# Substitutions in a nanobody against a colicin immunity domain protein

A loop tyrosine, flanked by glutamates, is the landmark of this site on a colicin immunity domain-containing protein from Gammaproteobacteria. Every structure and effect described here comes from computational prediction, with nothing measured.

Target: MSVLLLRFAKSFAVGRLSAVVFSEAYIELWKIARDKGLLFADAPVLSECLSSIFCAADMYCGDDELREEYEFNDEQLRSEVFRVLQVVESN

Starting nanobody: QVQLQESGGGLVQAGGSLRLSCAASGRTGSIEKMGWFRQAPGKEREFVATVFFFSGRIVYADFVKGRFTLSRDNAKNMVYLQMNSLKPEDTAVYYCGAKAKIKSGSRRRSKRYWGQGTQVTVSS

Here is the predicted structure of the unmutated complex.
């Protein structure tokens, strides 16, 4: 499951998915993996990466009129996911 | 729809404490985030604190500086704002706010909901 989440995030980072589709799907997949105990054995770097992406997706708001200053727009989400993935891929 | 009801406001001396409560009802399963904003007379509504329901992350405005603590009752769709070390400049109407997904035709969109507000008055 963790590899699936990572590959899904990589697809978003390179532009294959919209921010709306990615954020909604990633949140659900992460919760399923957590509830089934499939994230328990992840190495600390991977665990931190997947949870950081989950938090970023949760802070995303795609509606310009509803978005608060502390929430991410499409580009901010994509940049944050890309940044977090670079940490894992360097290790 | 989501309905929000605040409680816990009142008059308190500077340095005192208050605990605000916000109860959500209606389609509460669609709530994505919930929190507190405030509006003082003649000023714009400003952000105080929000909890993101899926991650559990809490974000505070800079002026809070550890004086306020947001907490959530997972079972009851309630959020609380514990306000300590209150100052006269904290005087405002405090609004509970939530963002929730709604179905608009064949599309899912987010909508913002507000409570009626609760007055907090801090005397010097």
């Amino acid at each position: 499951m963790s590899v699936l989440l990572l590959r899904f995030a990589k697809s978003f980072a390179v532009g294959r998915l919209s921010a709306v589709v990615f954020s909604e799907a990633y949140i659900e997949l992460w919760k399923i993996a957590r509830d089934k105990g499939l994230l328990f054995a992840d190495a600390p770097v991977l665990s931190e990466c997947l949870s950081s992406i989950f938090c970023a997706a949760d802070m995303y708001c795609g509606d310009d009129e509803l978005r608060e200053e502390y929430e991410f727009n499409d580009e901010q989400l994509r940049s944050e996911v890309f940044r977090v993935l670079q940490v894992v891929e360097s290790n | 729809q989501v309905q929000l009801q605040e409680s816990g406001g009142g008059l308190v001396q500077a340095g005192g404490s208050l605990r605000l409560s916000c109860a959500a009802s209606g389609r509460t399963g669609s709530i994505e985030k919930m929190g507190w904003f405030r509006q003082a007379p003649g000023k714009e509504r400003e952000f105080v604190a929000t909890v993101f329901f899926f991650s559990g992350r809490i974000v505070y405005a800079d002026f809070v500086k550890g004086r306020f603590t947001l907490s959530r009752d997972n079972a009851k769709n309630m959020v609380y704002l514990q306000m300590n070390s209150l100052k006269p400049e904290d005087t405002a109407v405090y609004y509970c706010g939530a963002k929730a997904k709604i179905k608009s035709g064949s599309r899912r969109r987010s909508k913002r909901y507000w409570g009626q507000g609760t007055q907090v008055t801090v005397s010097s």

Numbering is sequential along each chain. That tyrosine, target Tyr70, lies against binder framework Phe47 and CDR2 residues Thr50, Phe52 and Val59. Binder Phe54 and Ser55 meet the target helix bearing Asp58, while binder Lys33, Lys99 and Arg112 pair with the loop glutamates. Each variant is built on the best design so far, called the reference.

## p.Lys99Arg and p.Arg112Leu

Together, p.Lys99Arg and p.Arg112Leu in CDR3 leave predicted binding about the same. Arg99 keeps the salt bridge to target Glu71 and reaches Cys61, while Leu112 touches target Leu66 without bridging to Glu68. Both lose their hydrogen bonds to the Leu66 backbone, perhaps offset by a new one from binder Lys33 to target Tyr70. Neither is kept.

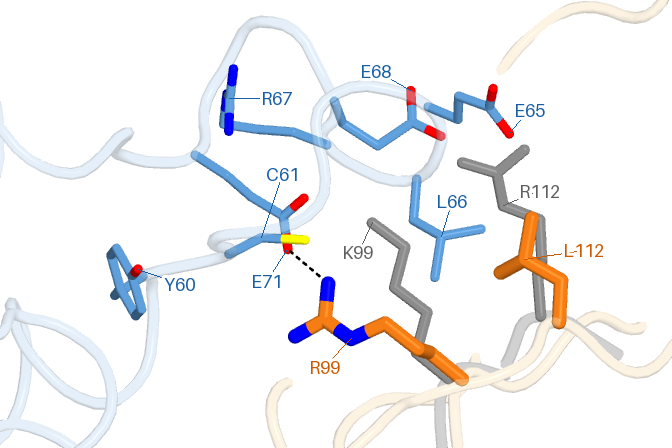
Substitutions p.Lys99Arg and p.Arg112Leu, with old side chains gray, new ones orange, and target residues including Leu66, Glu68 and Glu71 blue. In every panel, a dashed line is a polar contact in that particular model; some don't hold up in repeat predictions, and the text doesn't count them.

## p.Arg112Ile

Alone, p.Arg112Ile gives a large predicted loss. Isoleucine cannot reproduce arginine's salt bridge to target Glu68 or its hydrogen bond to the Leu66 backbone. No reliable pose emerges, and since leucine is tolerated alongside Arg99, lost charge may be only part of the explanation.

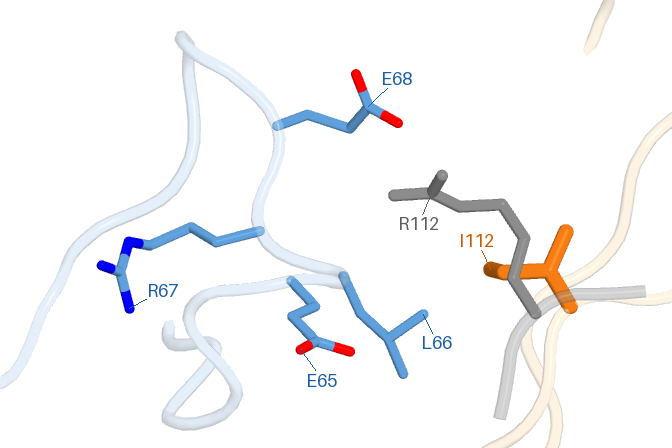
Substitution p.Arg112Ile beside target Leu66 and Glu68.

## p.Phe54Trp, p.Ser55Phe and p.Lys99Asp

Combining p.Phe54Trp, p.Ser55Phe and p.Lys99Asp is expected to reduce affinity. The binding geometry is uncertain. Larger rings could crowd the helix around target Asp58, and aspartate could repel target Glu71, formerly the lysine's partner, but these effects cannot be separated.

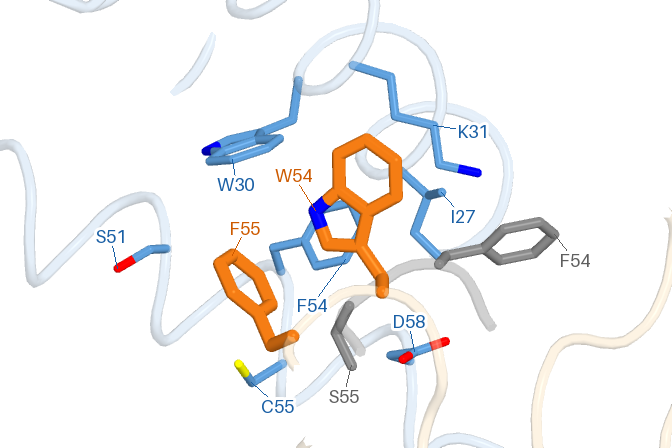
Substitutions p.Phe54Trp and p.Ser55Phe near target Phe54, Cys55 and Asp58.

## p.Thr50Phe and p.Lys99Trp

The pair p.Thr50Phe and p.Lys99Trp is strongly disfavored by the calculation. It removes the hydroxyl that bonds to target Tyr70 and a charge that pairs with Glu71. Bulky rings may fit this loop poorly, though there is no dependable pose to check.

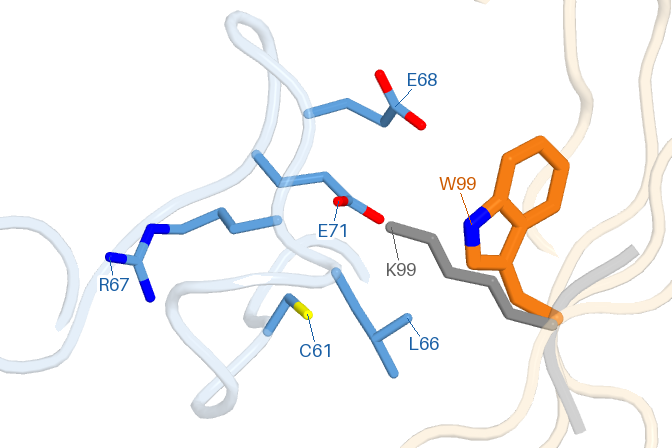
Substitution p.Lys99Trp, laid onto the earlier design's pose, near target Leu66 and Glu71.

## p.Lys111Thr

With p.Lys111Thr, computed affinity is essentially unchanged. This CDR3 lysine has no stable partner and threonine only grazes target Leu66, so little seems at stake. The starting design remains the reference.

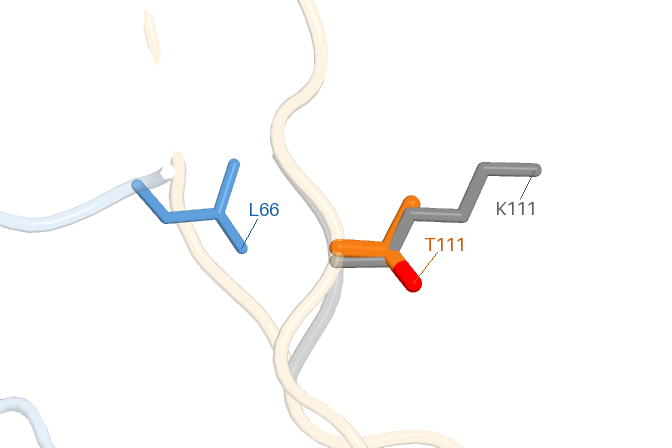
Substitution p.Lys111Thr beside target Leu66.

## p.Ser55Thr

The substitution p.Ser55Thr is predicted to weaken binding. Serine nestles against target Phe54, Cys55 and Asp58, hydrogen bonding to Asp58 through both backbone and side chain. Threonine retains a hydroxyl, so its extra methyl may be the problem, although the variant cannot be placed with confidence.

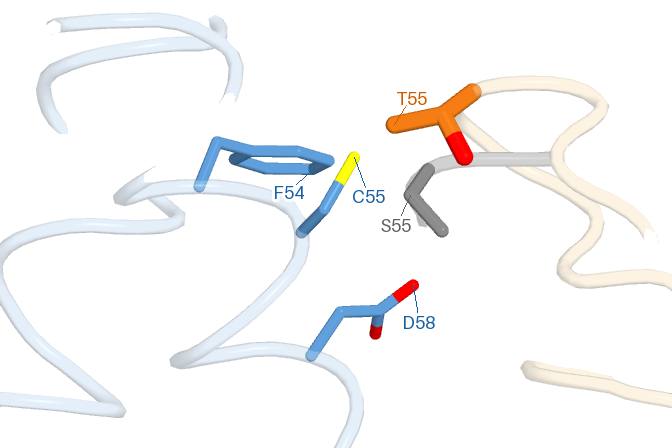
Substitution p.Ser55Thr with target Phe54, Cys55 and Asp58.

## p.Ser110Leu

In CDR3, p.Ser110Leu brings a predicted gain and enters the reference. Both side chains only brush target Leu66. Leucine is a plausible neighbor for that hydrophobic residue, but the contacts do not explain the improvement.

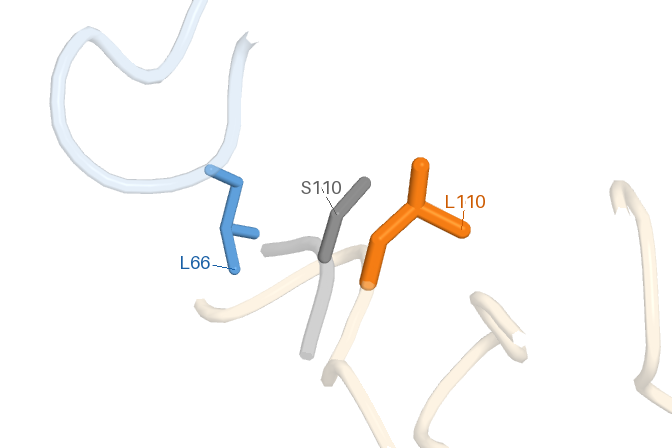
Substitution p.Ser110Leu beside target Leu66.

## p.Phe54Asn

The CDR2 substitution p.Phe54Asn is expected to enhance affinity and is carried forward. Phenylalanine rests against target Ile27, Lys31 and Asp58. Asparagine keeps those neighbors, adds target Phe54, and hydrogen bonds to Lys31 and Asp58, with its backbone also bonding to Asp58. An amide both donates and accepts hydrogen bonds, which probably suits these oppositely charged partners. Elsewhere, binder Arg108 gains a salt bridge to target Glu24.

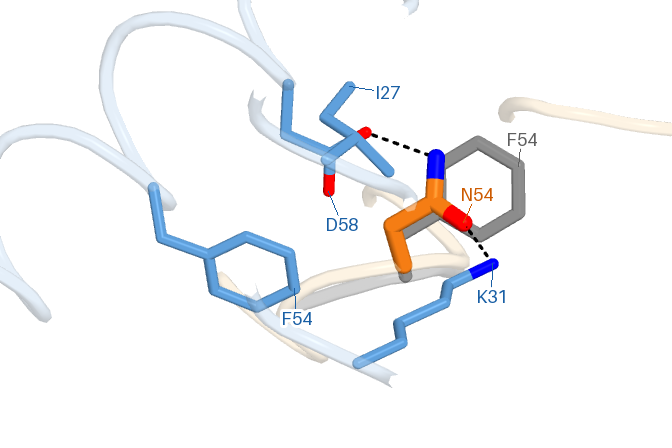
Substitution p.Phe54Asn among target Ile27, Lys31, Phe54 and Asp58.

## p.Asn54Ser, p.Ser55Ala and p.Lys111Phe

Introducing p.Asn54Ser, p.Ser55Ala and p.Lys111Phe produces a predicted loss. Ser54 still bonds to target Lys31, but neither CDR2 side chain now hydrogen bonds to target Asp58, and packing on the helices thins. Phe111 finds no lasting partner. The looser hold on Asp58 is a likely cause, though not an isolated one.

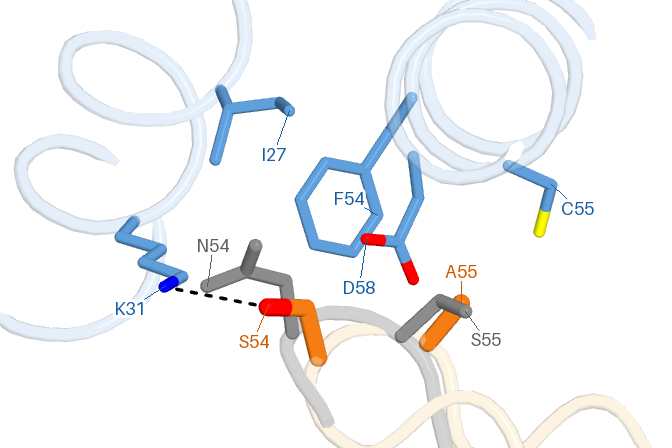
Substitutions p.Asn54Ser and p.Ser55Ala near target Lys31, Phe54 and Asp58.

## p.Leu110Ser and p.Arg112Trp

The reversion p.Leu110Ser with p.Arg112Trp is predicted to weaken binding sharply. Tryptophan merely skims target Leu66 and Glu68, losing arginine's polar bonds, and binder Thr50 parts from target Tyr70. Undoing the earlier gain at position 110 probably contributes too.

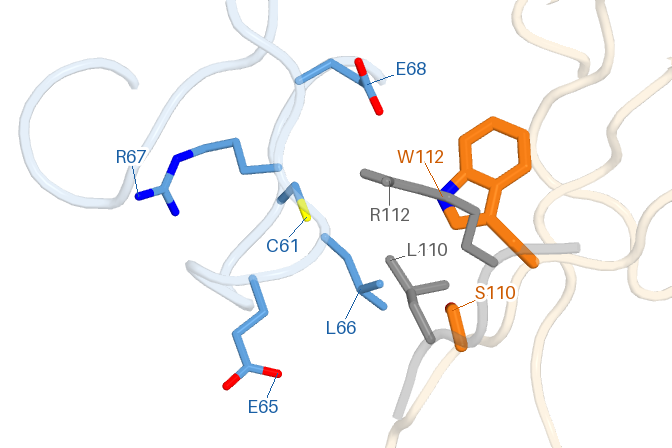
Substitutions p.Leu110Ser and p.Arg112Trp near target Leu66 and Glu68.

## p.Lys99Met

By itself, p.Lys99Met is disfavored by the calculation. Methionine still lies against target Leu66 but loses the bond to its backbone and the salt bridge to Glu71. Binder Thr50 also loses target Tyr70. Since the two side chains are similar in shape, lysine's charged tip appears to be what matters.

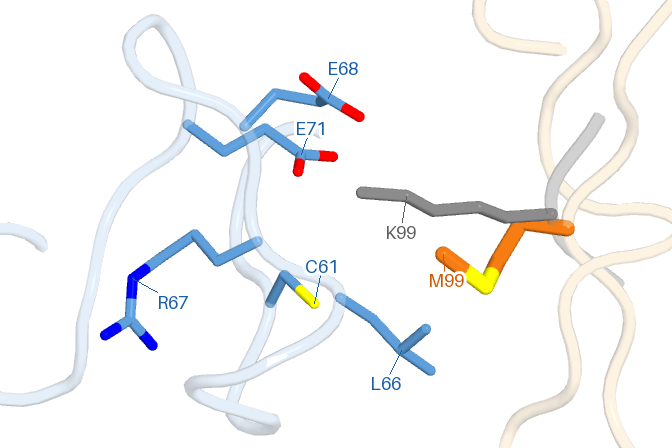
Substitution p.Lys99Met with target Leu66 and Glu71.

## p.Lys99Arg, p.Lys103Ile and p.Arg108Ile

The CDR3 set p.Lys99Arg, p.Lys103Ile and p.Arg108Ile is predicted to strengthen binding and becomes the reference. Arg99 preserves lysine's interactions and adds target Cys61. Position 103 stays out of steady contact. Ile108 still touches target Glu24, whose salt bridge passes to binder Lys101. Binder Lys33 replaces Thr50 in hydrogen bonding to target Tyr70, while binder Asn54 loses its backbone bond to Asp58. No single substitution can be credited.

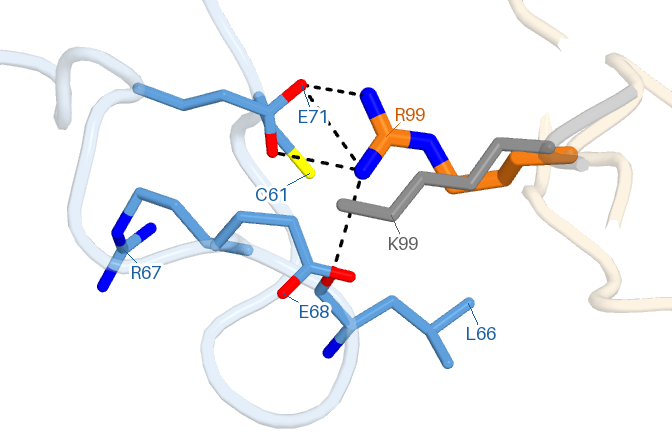
Substitution p.Lys99Arg with target Cys61, Leu66 and Glu71.

## p.Lys101Arg

The CDR3 exchange p.Lys101Arg is about neutral in the calculation and is not retained. Arginine makes only glancing contact with target Glu24, suggesting that lysine's salt bridge there contributes little.

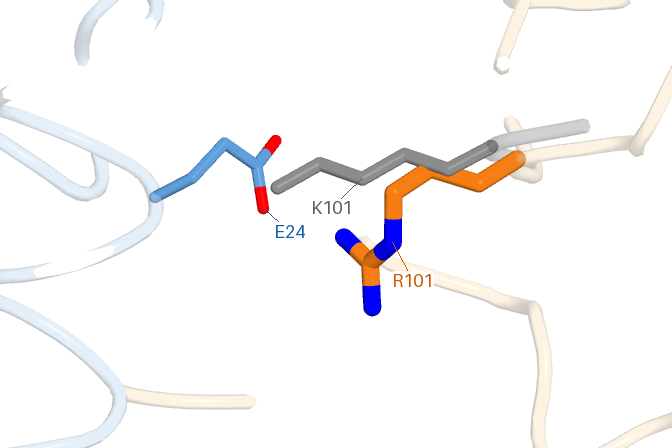
Substitution p.Lys101Arg beside target Glu24.

## p.Asn54Phe and p.Arg112Tyr

Pairing p.Asn54Phe with p.Arg112Tyr is expected to reduce affinity greatly. Phenylalanine gives up the hydrogen bonds to target Lys31 and Asp58. Tyrosine trades the salt bridge to target Glu68 for a hydrogen bond and loses Leu66. Polar contacts suffer on both helices and loop, which may explain the size of the drop.

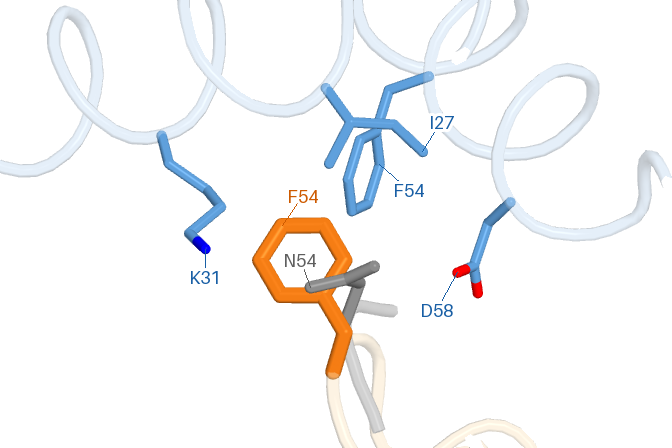
Substitution p.Asn54Phe among target Ile27, Lys31, Phe54 and Asp58.

## p.Glu32Asn and p.Arg57Val

The variant with p.Glu32Asn and p.Arg57Val is favored by the calculation, and both are kept. In CDR2, Arg57 leans on target Met59, whereas Val57 meets Cys55, and binder Asn54 recovers its backbone bond to target Asp58. CDR1 position 32 has no persistent contact either way. Valine may fit better, or removing a negative charge may help against an acidic site.

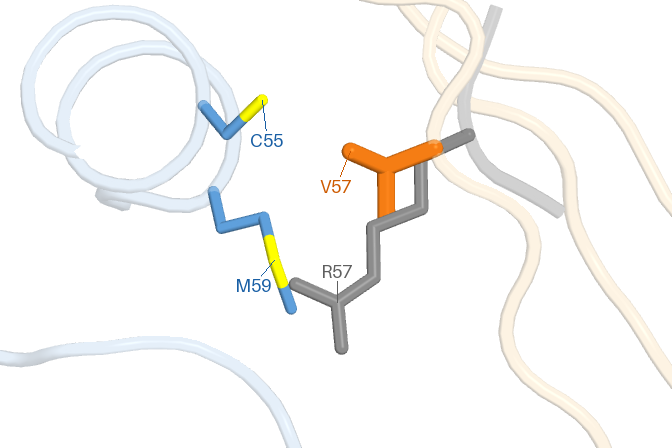
Substitution p.Arg57Val with target Cys55 and Met59.

## p.Ser55Met

For p.Ser55Met, the predicted loss is large. Methionine reaches target Trp30 but forfeits serine's hydrogen bonds to Asp58, and neighboring binder residues Asn54 and Val57 lose contacts too. As with threonine, added bulk seems poorly accommodated.

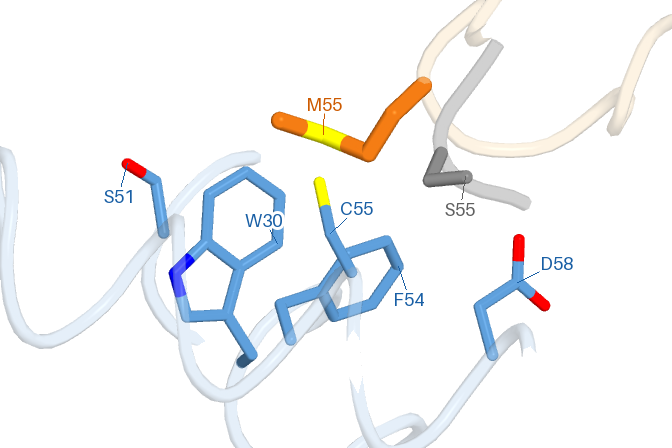
Substitution p.Ser55Met near target Trp30, Phe54, Cys55 and Asp58.

## What this target wants

The best design carries p.Glu32Asn, p.Phe54Asn, p.Arg57Val, p.Lys99Arg, p.Lys103Ile, p.Arg108Ile and p.Ser110Leu. It is strongly favored over the start, with a confidently modelled interface.

Final nanobody: QVQLQESGGGLVQAGGSLRLSCAASGRTGSINKMGWFRQAPGKEREFVATVFFNSGVIVYADFVKGRFTLSRDNAKNMVYLQMNSLKPEDTAVYYCGARAKIISGSRIRLKRYWGQGTQVTVSS

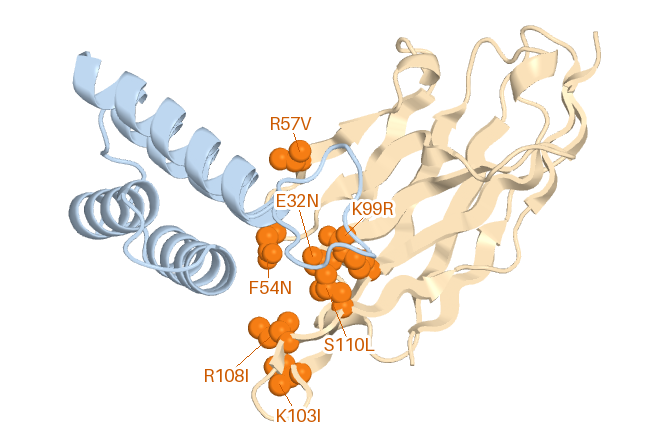
The final complex, with the target pale blue, the binder pale orange and side chains that differ from the start as orange spheres.

The predictions favor compact polar side chains facing target Asp58: asparagine at binder position 54 and serine at 55. Binder Phe47, Thr50, Phe52 and Val59 surround target Tyr70, although none is tested alone. Along the acidic loop, long positive side chains are preferred, with lysine or arginine at binder position 99 and arginine at 112 pairing with target Glu71 and Glu68, respectively, and bonding to the Leu66 backbone. Leucine is favored at binder position 110, while Val57 has support only alongside Asn32.

The calculations argue against enlarging binder Ser55, removing the positive charge at 99, or placing isoleucine at 112. Aromatic replacements at 50 and 112 also fare badly, though only tested in combination.